The target was a phosphopantetheine-binding protein from Bacillales.

Target sequence: LVTGTMYVAPRTEAEHVLAEVWQSVLGINQVGMEDNFFELGGDSIKAIQVSSRLFQAGYKVEMKHLFAYPTVAALSPYME

Starting binder: PFSKLTVKKAKKAIKKANSMDEVWDNVKKVLSDKQRDYLEDKFEIAIKHFRSKYGDGEKGLKKYKNILYELLDNLAN

Predicted complex (target, then binder):
């Protein structure tokens, strides 16, 4: 995978949790706030894994939002 | 939230299924309305993925079941 975007570090607790979950599910070292889940190698099954890992961490996120908002920055306001 | 007992019952229902189509029919019977609402789209996304990639045979069914077991384990309280 090649990303051409500048790394933007997480700022909020929700952003930290989401970035860590994506790193775990995608098997990569670093997820920035503007990195696109699907460009990093995500797919619909990995999105299910993300939703369940977020549920373990205390966050409920709808699948429609995971698909509609594929960056950590865009998705984080929808973490409940 | 899902109790450990509910997860155990759901995994048993998955194990009993002999086709991908049977999986949700078996599992929904042990879930509350709220639990069904949370899980239904995830089961549907997974079945489409594994059916498309592996067909309806044993390999596809096994992979489908394994992802669902992992999903359910992550949901247990």
């Amino acid at each position: 995978l090649v990303t051409g975007t500048m790394y933007v570090a997480p700022r909020t607790e929700a952003e930290h949790v989401l970035a860590e979950v994506w790193q775990s599910v995608l098997g990569i070292n670093q997820v920035g706030m503007e990195d696109n889940f699907f460009e990093l190698g995500g797919d619909s099954i990995k999105a299910i894994q993300v939703s369940s890992r977020l549920f373990q961490a205390g966050y409920k996120v709808e699948m429609k939002h995971l698909f509609a908002y594929p960056t950590v920055a865009a998705l984080s306001p929808y973490m409940e | 939230p899902f109790s450990k007992l509910t997860v155990k019952k759901a995994k048993k229902a998955i194990k009993k299924a002999n086709s991908m189509d049977e999986v949700w029919d078996n599992v929904k019977k042990v879930l509350s309305d709220k639990q069904r609402d949370y899980l239904e789209d995830k089961f549907e996304i997974a079945i489409k993925h594994f059916r498309s990639k592996y067909g309806d045979g044993e390999k596809g069914l096994k992979k489908y079941k394994n992802i669902l077991y992992e999903l359910l384990d992550n949901l247990a309280n």

All structures and effects on binding described here were computed, not measured, with each outcome reflecting how a structure prediction model judged the interface.

The first variant carried I67->E in the binder's helix 4, where the isoleucine had rested against target I45. Predicted affinity was lower. The glutamate still touched target I45 and formed a salt bridge with target K46, but it also sat near the like charge of target D43. The binder shifted, and its own I45 lost contact with target I48 and M63. Repulsion and lost packing probably outweighed the new ion pair.

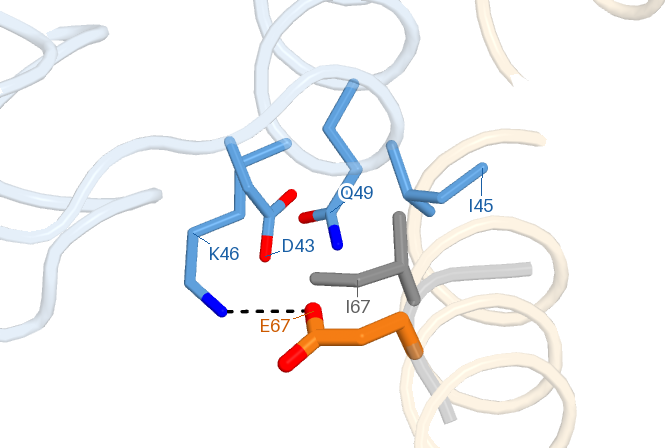
I67->E near target D43, I45 and K46, with the old binder overlaid on the new pose, the old side chain gray, the new one orange and target residues blue. Only one of the repeated predictions is pictured each time, with dashes for its possible hydrogen bonds; the description keeps to bonds found in a majority of the models.

Also in helix 4, E70->Y was paired with L71->K. Binder E70 had only grazed target Q49 and R53, whereas L71 lay against target I48 and S52. The pair came out far behind in the prediction. The model could not place the binder reliably, perhaps because a charge had replaced a leucine facing a hydrophobic side chain, although either swap could have been responsible.

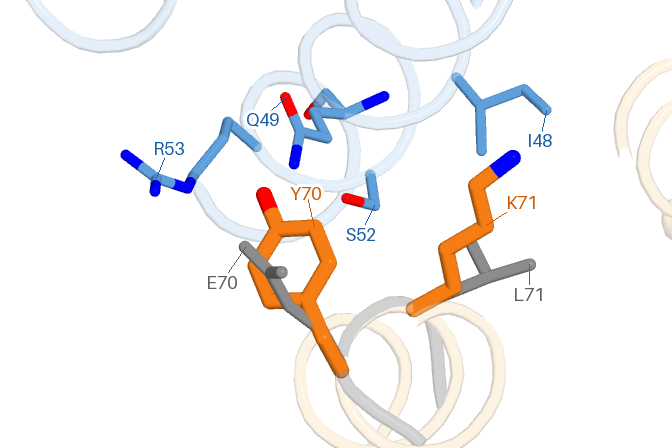
E70->Y and L71->K, overlaid on the earlier pose, with target I48, Q49, S52 and R53.

In helix 3, A46->V enlarged an alanine that lightly brushed target I45 and I48. This was computed to be strongly unfavorable. No dependable binding mode emerged. There may have been little spare room here, and a beta-branched valine also suits a helix less well than alanine does.

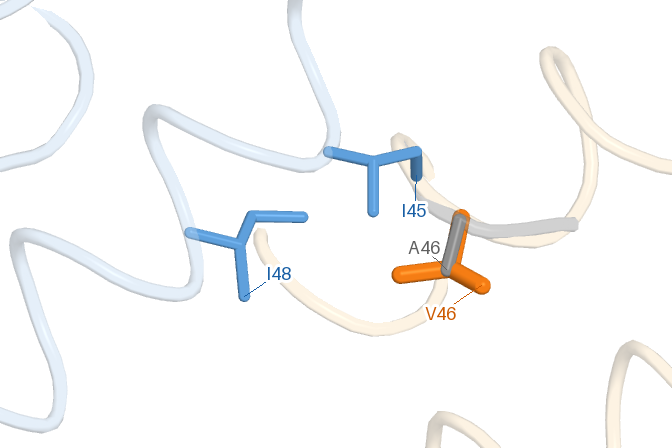
A46->V beside target I45 and I48.

One turn away, K42->N shortened a lysine that had leaned on target M63. Predicted affinity was much lower, and the binder's placement became uncertain. Lysine's long hydrocarbon stem can serve as a packing surface, which a short, polar asparagine probably could not supply.

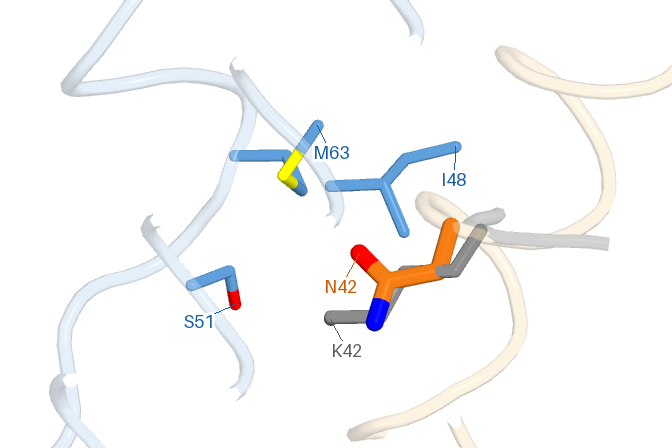
K42->N with target I48, S51 and M63.

K42->I exchanged the same lysine, the neighbor of target M63, for a branched hydrophobic residue. The variant underperformed in silico. Isoleucine kept that contact and added one with target I48, so the contacts alone did not explain the loss. Its branching close to the backbone may have made for an awkward fit.

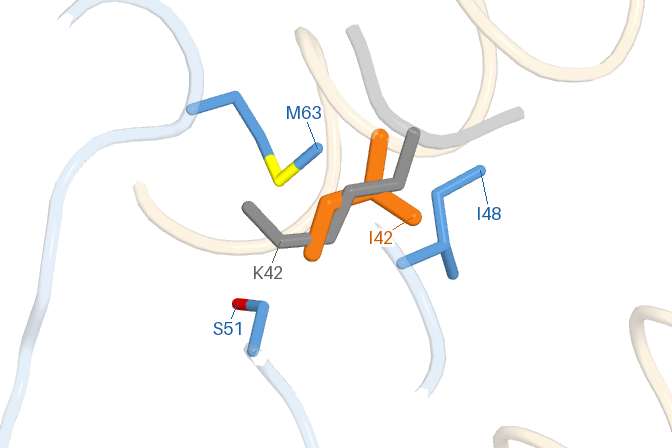
K42->I with target I48, S51 and M63.

Back on helix 4, N74->L replaced an asparagine that both touched target S52 and hydrogen-bonded to it. The swap was expected to reduce affinity sharply. Leucine stayed against the serine, and a backbone hydrogen bond to target Q56 appeared, but the bond to target S52 was gone. This polar patch seemed to suit a polar partner.

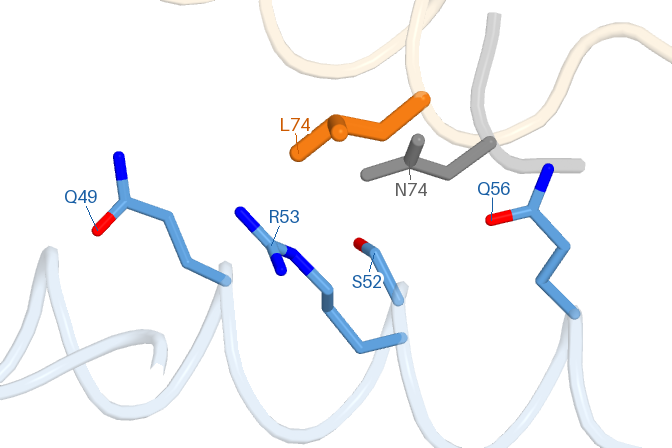
N74->L among target Q49, S52, R53 and Q56.

The next variant combined K42->L, H49->Y, K59->E and N74->D. Binder K42 had contacted target M63, H49 target I45 and N74 target S52, while K59 had no lasting partner. The combination came out behind in the prediction. L42 reached target I48 as well as M63, Y49 stayed on target I45, and E59 remained unengaged. D74 kept the bond to target S52, adding a salt bridge to target R53 and a backbone hydrogen bond to target Q56. These plausible contacts gave no clear reason for the result.

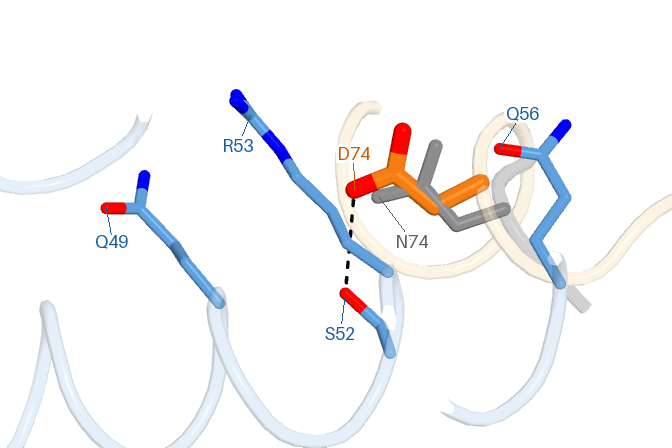
N74->D among target Q49, S52, R53 and Q56.

K34->E and K42->L were then made together in helix 3. Binder K34 had no persistent contact, and K42 lay on target M63. This variant outperformed the starting binder in silico and became the best design so far, with both swaps carried forward. L42 nestled against target I48, S51 and M63, while E34 found no stable partner. Binder Y38 gained a hydrogen bond to the backbone of target S52, and N74 lost its packing against that serine. Leucine's fit was a likely contributor, though its effect could not be separated from the charge reversal.

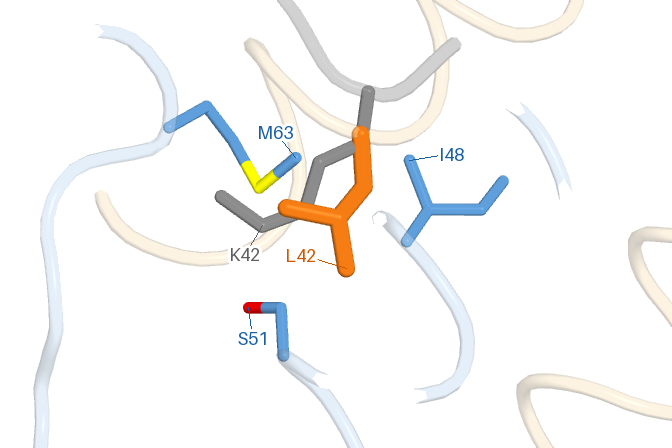
K42->L with target I48, S51 and M63.

On that background, D37->E lengthened an aspartate that formed a salt bridge with target K60. Predicted affinity was essentially unchanged, and the swap was not kept. The glutamate made no lasting contact, while binder N74 settled back against target S52. Either the bridge was worth little or the regained packing offset its loss.

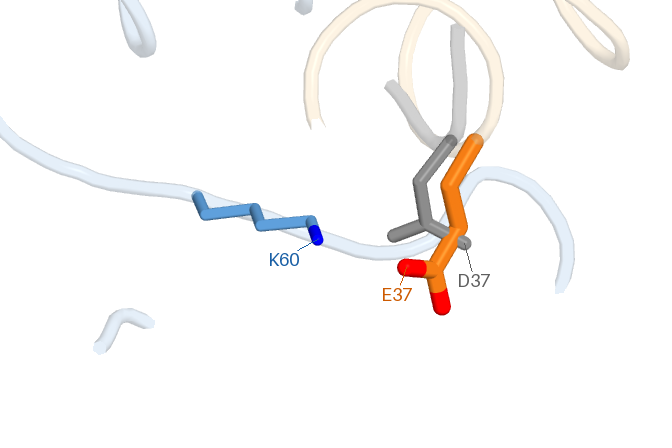
D37->E near target K60.

Another variant brought together Y38->S, L42->M, A46->L and L75->T. Binder Y38 had lain against target F55 and hydrogen-bonded to target S51 and the backbone of S51 and S52. L42 had contacted target I48, S51 and M63, A46 had skimmed target I45 and I48, and L75 had covered target S52 and F55. The set was computed to be highly unfavorable. It gave no trustworthy pose, conceivably because two large partners of target F55 had shrunk at once.

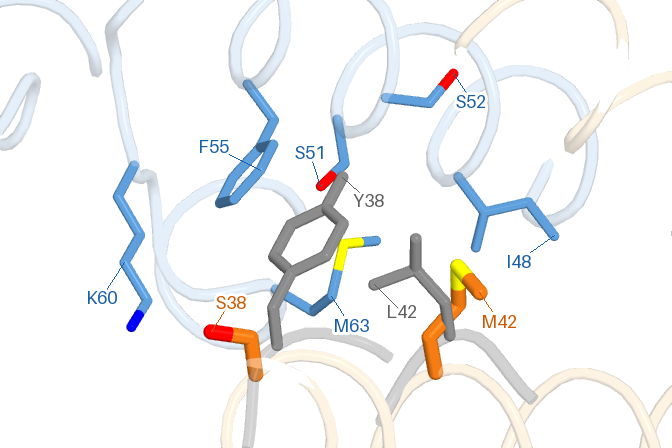
Y38->S and L42->M, overlaid on the earlier pose, with target I48, S51, S52, F55 and M63.

At the binder's C-terminus, N77->M changed a residue in glancing contact with target Q56. The prediction was about level, so the asparagine stayed. Methionine found no regular partner, suggesting that this loop position offered a hydrophobic side chain little to hold.

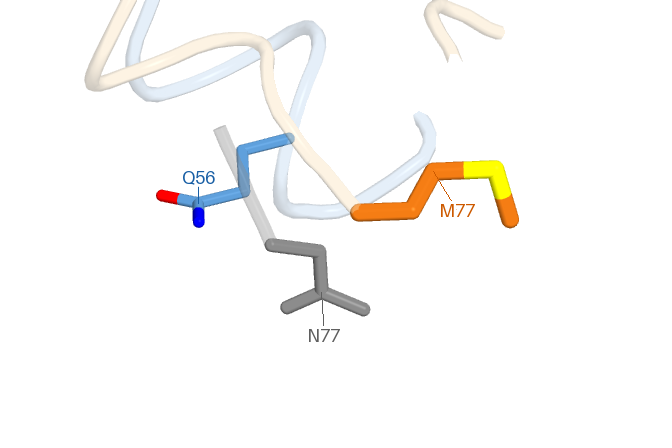
N77->M near target Q56.

Y38->F came paired with H49->Y. Binder Y38 had bonded to target S51 and S52 while touching F55, and H49 had rested on target I45. The variant fell far behind in the prediction. Both new rings kept their packing partners, but phenylalanine, lacking the hydroxyl, made none of the hydrogen bonds. That loss was the likeliest cause, although H49->Y was never tested alone.

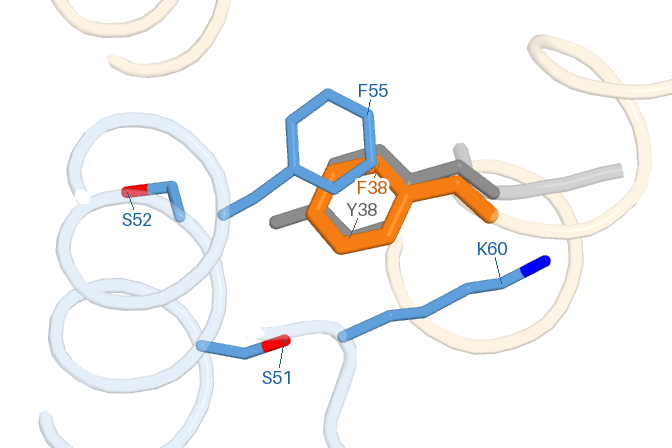
Y38->F with target S51, S52, F55 and K60.

At the N-terminus, P1->G replaced a proline that just reached target F55. The swap was expected to enhance affinity and was carried into the best design so far. Glycine made only faint contact with target F55 and Q56, too little to explain the gain. A more flexible chain end may have helped its neighbors settle.

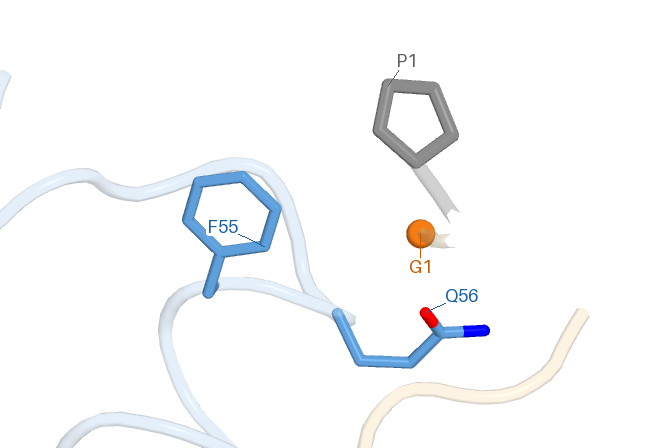
P1->G near target F55 and Q56.

D41->F, F50->Q, L71->R and N74->H were introduced together. Binder D41 had grazed target M63, F50 had lain on target I45 and L71 on target I48, and N74 had bonded to target S52 while also touching R53. Predicted affinity dropped steeply, and the model found no convincing arrangement. Putting polar and charged groups against the target's isoleucines was a plausible cause, though no swap was isolated.

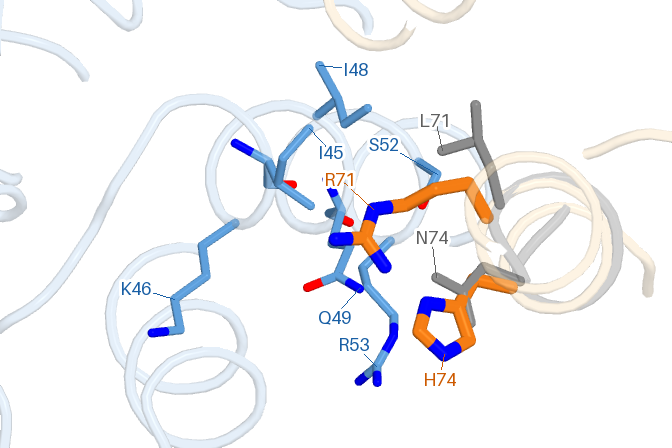
N74->H and L71->R, overlaid on the earlier pose, with target I45, I48, S52 and R53.

Lysines went in at four sites with N18->K, M20->K, E34->K and L42->K. Binder N18 and M20 had no consistent contacts, E34 by now formed a salt bridge with target K60, and L42 sat against target I48, S51 and M63. The variant underperformed badly in silico, leaving the pose unresolved. Undoing the earlier pair of swaps probably cost both packing and charge complementarity, and the other lysines may have added to the damage.

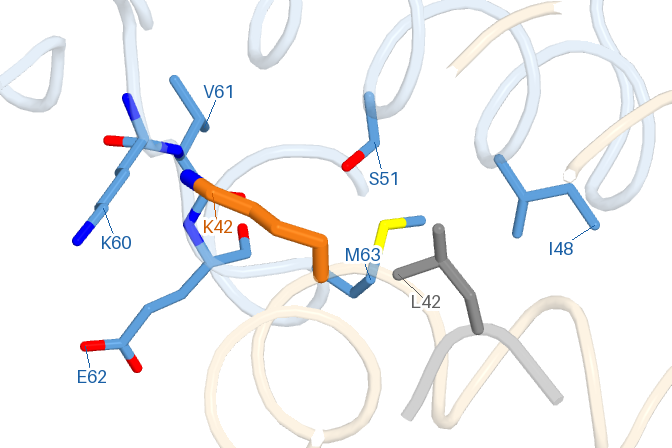
L42->K, overlaid on the earlier pose, with target I48, S51, K60 and M63.

Next came K28->E, D37->E, I67->F and A76->K. Neither K28 nor, at this stage, D37 of the binder held a target residue. I67 touched target I45, and A76 made a backbone hydrogen bond to target Q56. The variant came out ahead in the prediction, and all four swaps entered the best design so far. Binder F67 spanned target I45 and I48, K76 kept the backbone bond, and the glutamates had no regular partners. Binder N74 gained a backbone bond to target Q56, while L42 lost target S51, binder I45 lost target S44, and E70 lost a hydrogen bond to target Q49. Broader hydrophobic coverage by the ring was an attractive explanation, but the credit belonged to the set.

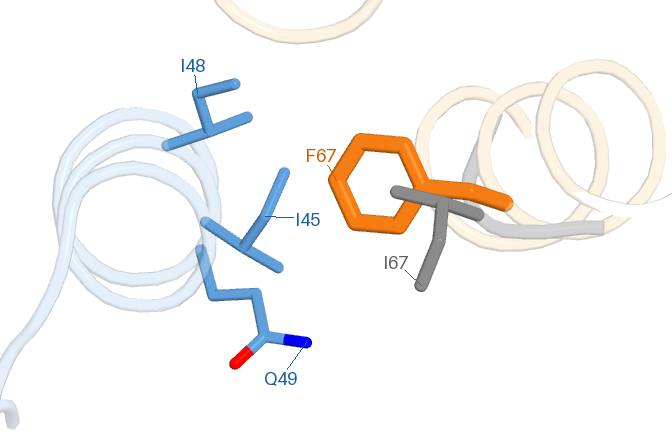
I67->F with target I45, I48 and Q49.

G1->R, E34->K, A46->M and L75->N followed. Binder G1 had brushed target F55 and Q56, E34 had paired with target K60, and A46 had skimmed target I45 and I48. L75 had lain against target S52 and F55, with a backbone bond to target Q56. Together they were computed to be very unfavorable, and no reliable complex formed in the model. Charge repulsion at binder position 34, crowding at 46 and lost hydrophobic contact at 75 were all possible causes.

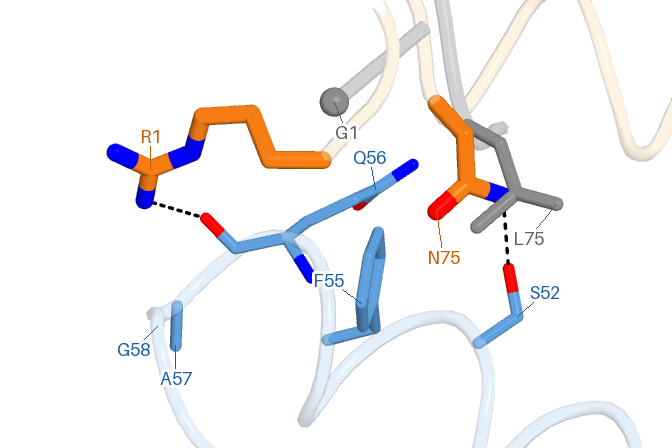
L75->N and G1->R with target S52, F55 and Q56.

L42->F and L75->R replaced two leucines, the first touching target I48 and M63 and the second target S52, F55 and Q56. Predicted affinity was far lower. F42 contacted target I48, S51 and M63, but R75 held nothing. Binder Y38 lost its bonds to target S51 and the S52 backbone, and N74 its bond to target Q56. New hydrogen bonds from binder G1 and Y38 to the backbone of target F55 and V61, respectively, and contact between binder F67 and target Q49 apparently did not compensate.

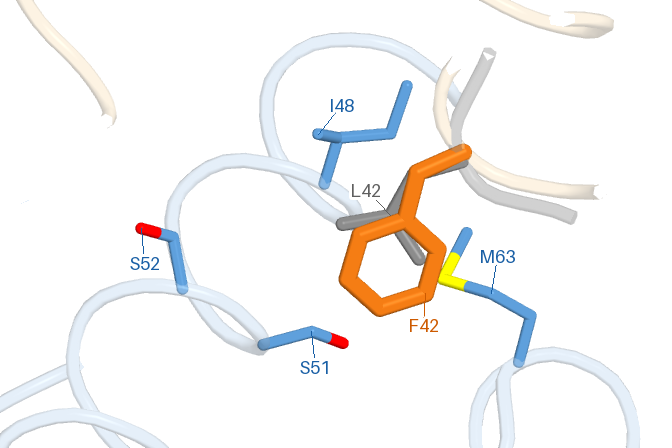
L42->F with target I48, S51, S52 and M63.

L42->F was also made alone, again replacing the leucine against target I48 and M63. It too was expected to reduce affinity greatly. The ring added contact with target S51, but binder Y38 once more lost its bonds to that serine and the target S52 backbone. Phenylalanine was thus sufficient for this disruption, probably because its bulk displaced the tyrosine one helical turn away.

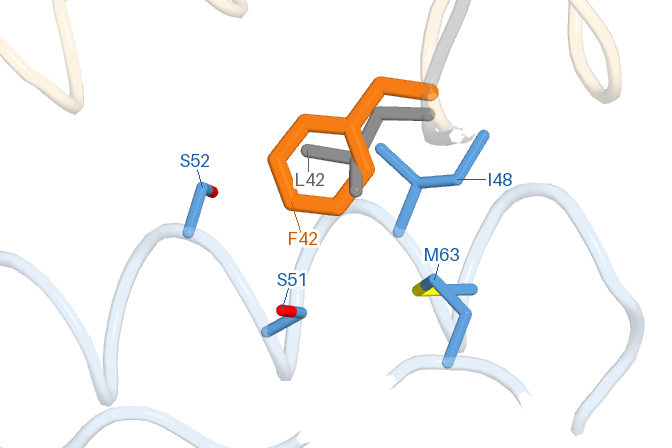
L42->F as a single swap, with target I48, S51, S52 and M63.

The best design overall carried P1->G, K28->E, K34->E, D37->E, K42->L, I67->F and A76->K. It far outperformed the starting binder in silico, and its interface was predicted with confidence.

Final binder: GFSKLTVKKAKKAIKKANSMDEVWDNVEKVLSDEQREYLEDLFEIAIKHFRSKYGDGEKGLKKYKNFLYELLDNLKN

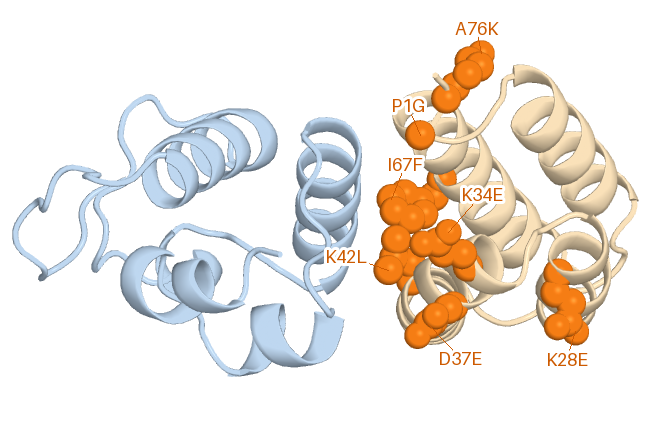
The whole final complex, with the target pale blue, the binder pale orange and side chains that differ from the start as orange spheres.

The predictions favored a binder whose helices 3 and 4 covered the target's hydrophobic residues with side chains of well-matched size. Binder L42 and I45 lay over target I48 and M63, with binder I45 also reaching target F67. Binder H49, F67 and L71 between them covered target I45 and I48, while binder F2, Y38 and L75 gathered around target F55. The preferred designs had leucine at position 42 and, in the best, phenylalanine at 67, though both arrived alongside other swaps. Among polar contacts, the predictions favored a tyrosine at 38 that could bond to target S51 and S52, asparagine at 74, an acid at 34 facing target K60, and backbone bonds from binder residues 74 to 76 to target Q56. Glycine was preferred to proline at position 1.

Single swaps argued against asparagine, isoleucine or phenylalanine at binder position 42, valine in place of the small alanine at 46, glutamate at 67 and leucine at 74. Combined swaps warned, less certainly, against removing the hydroxyl of binder Y38 or putting polar or charged residues at 50, 71 and 75. Extra contacts alone did not ensure higher predicted affinity, particularly when they came at the expense of that tyrosine's hydrogen bonds.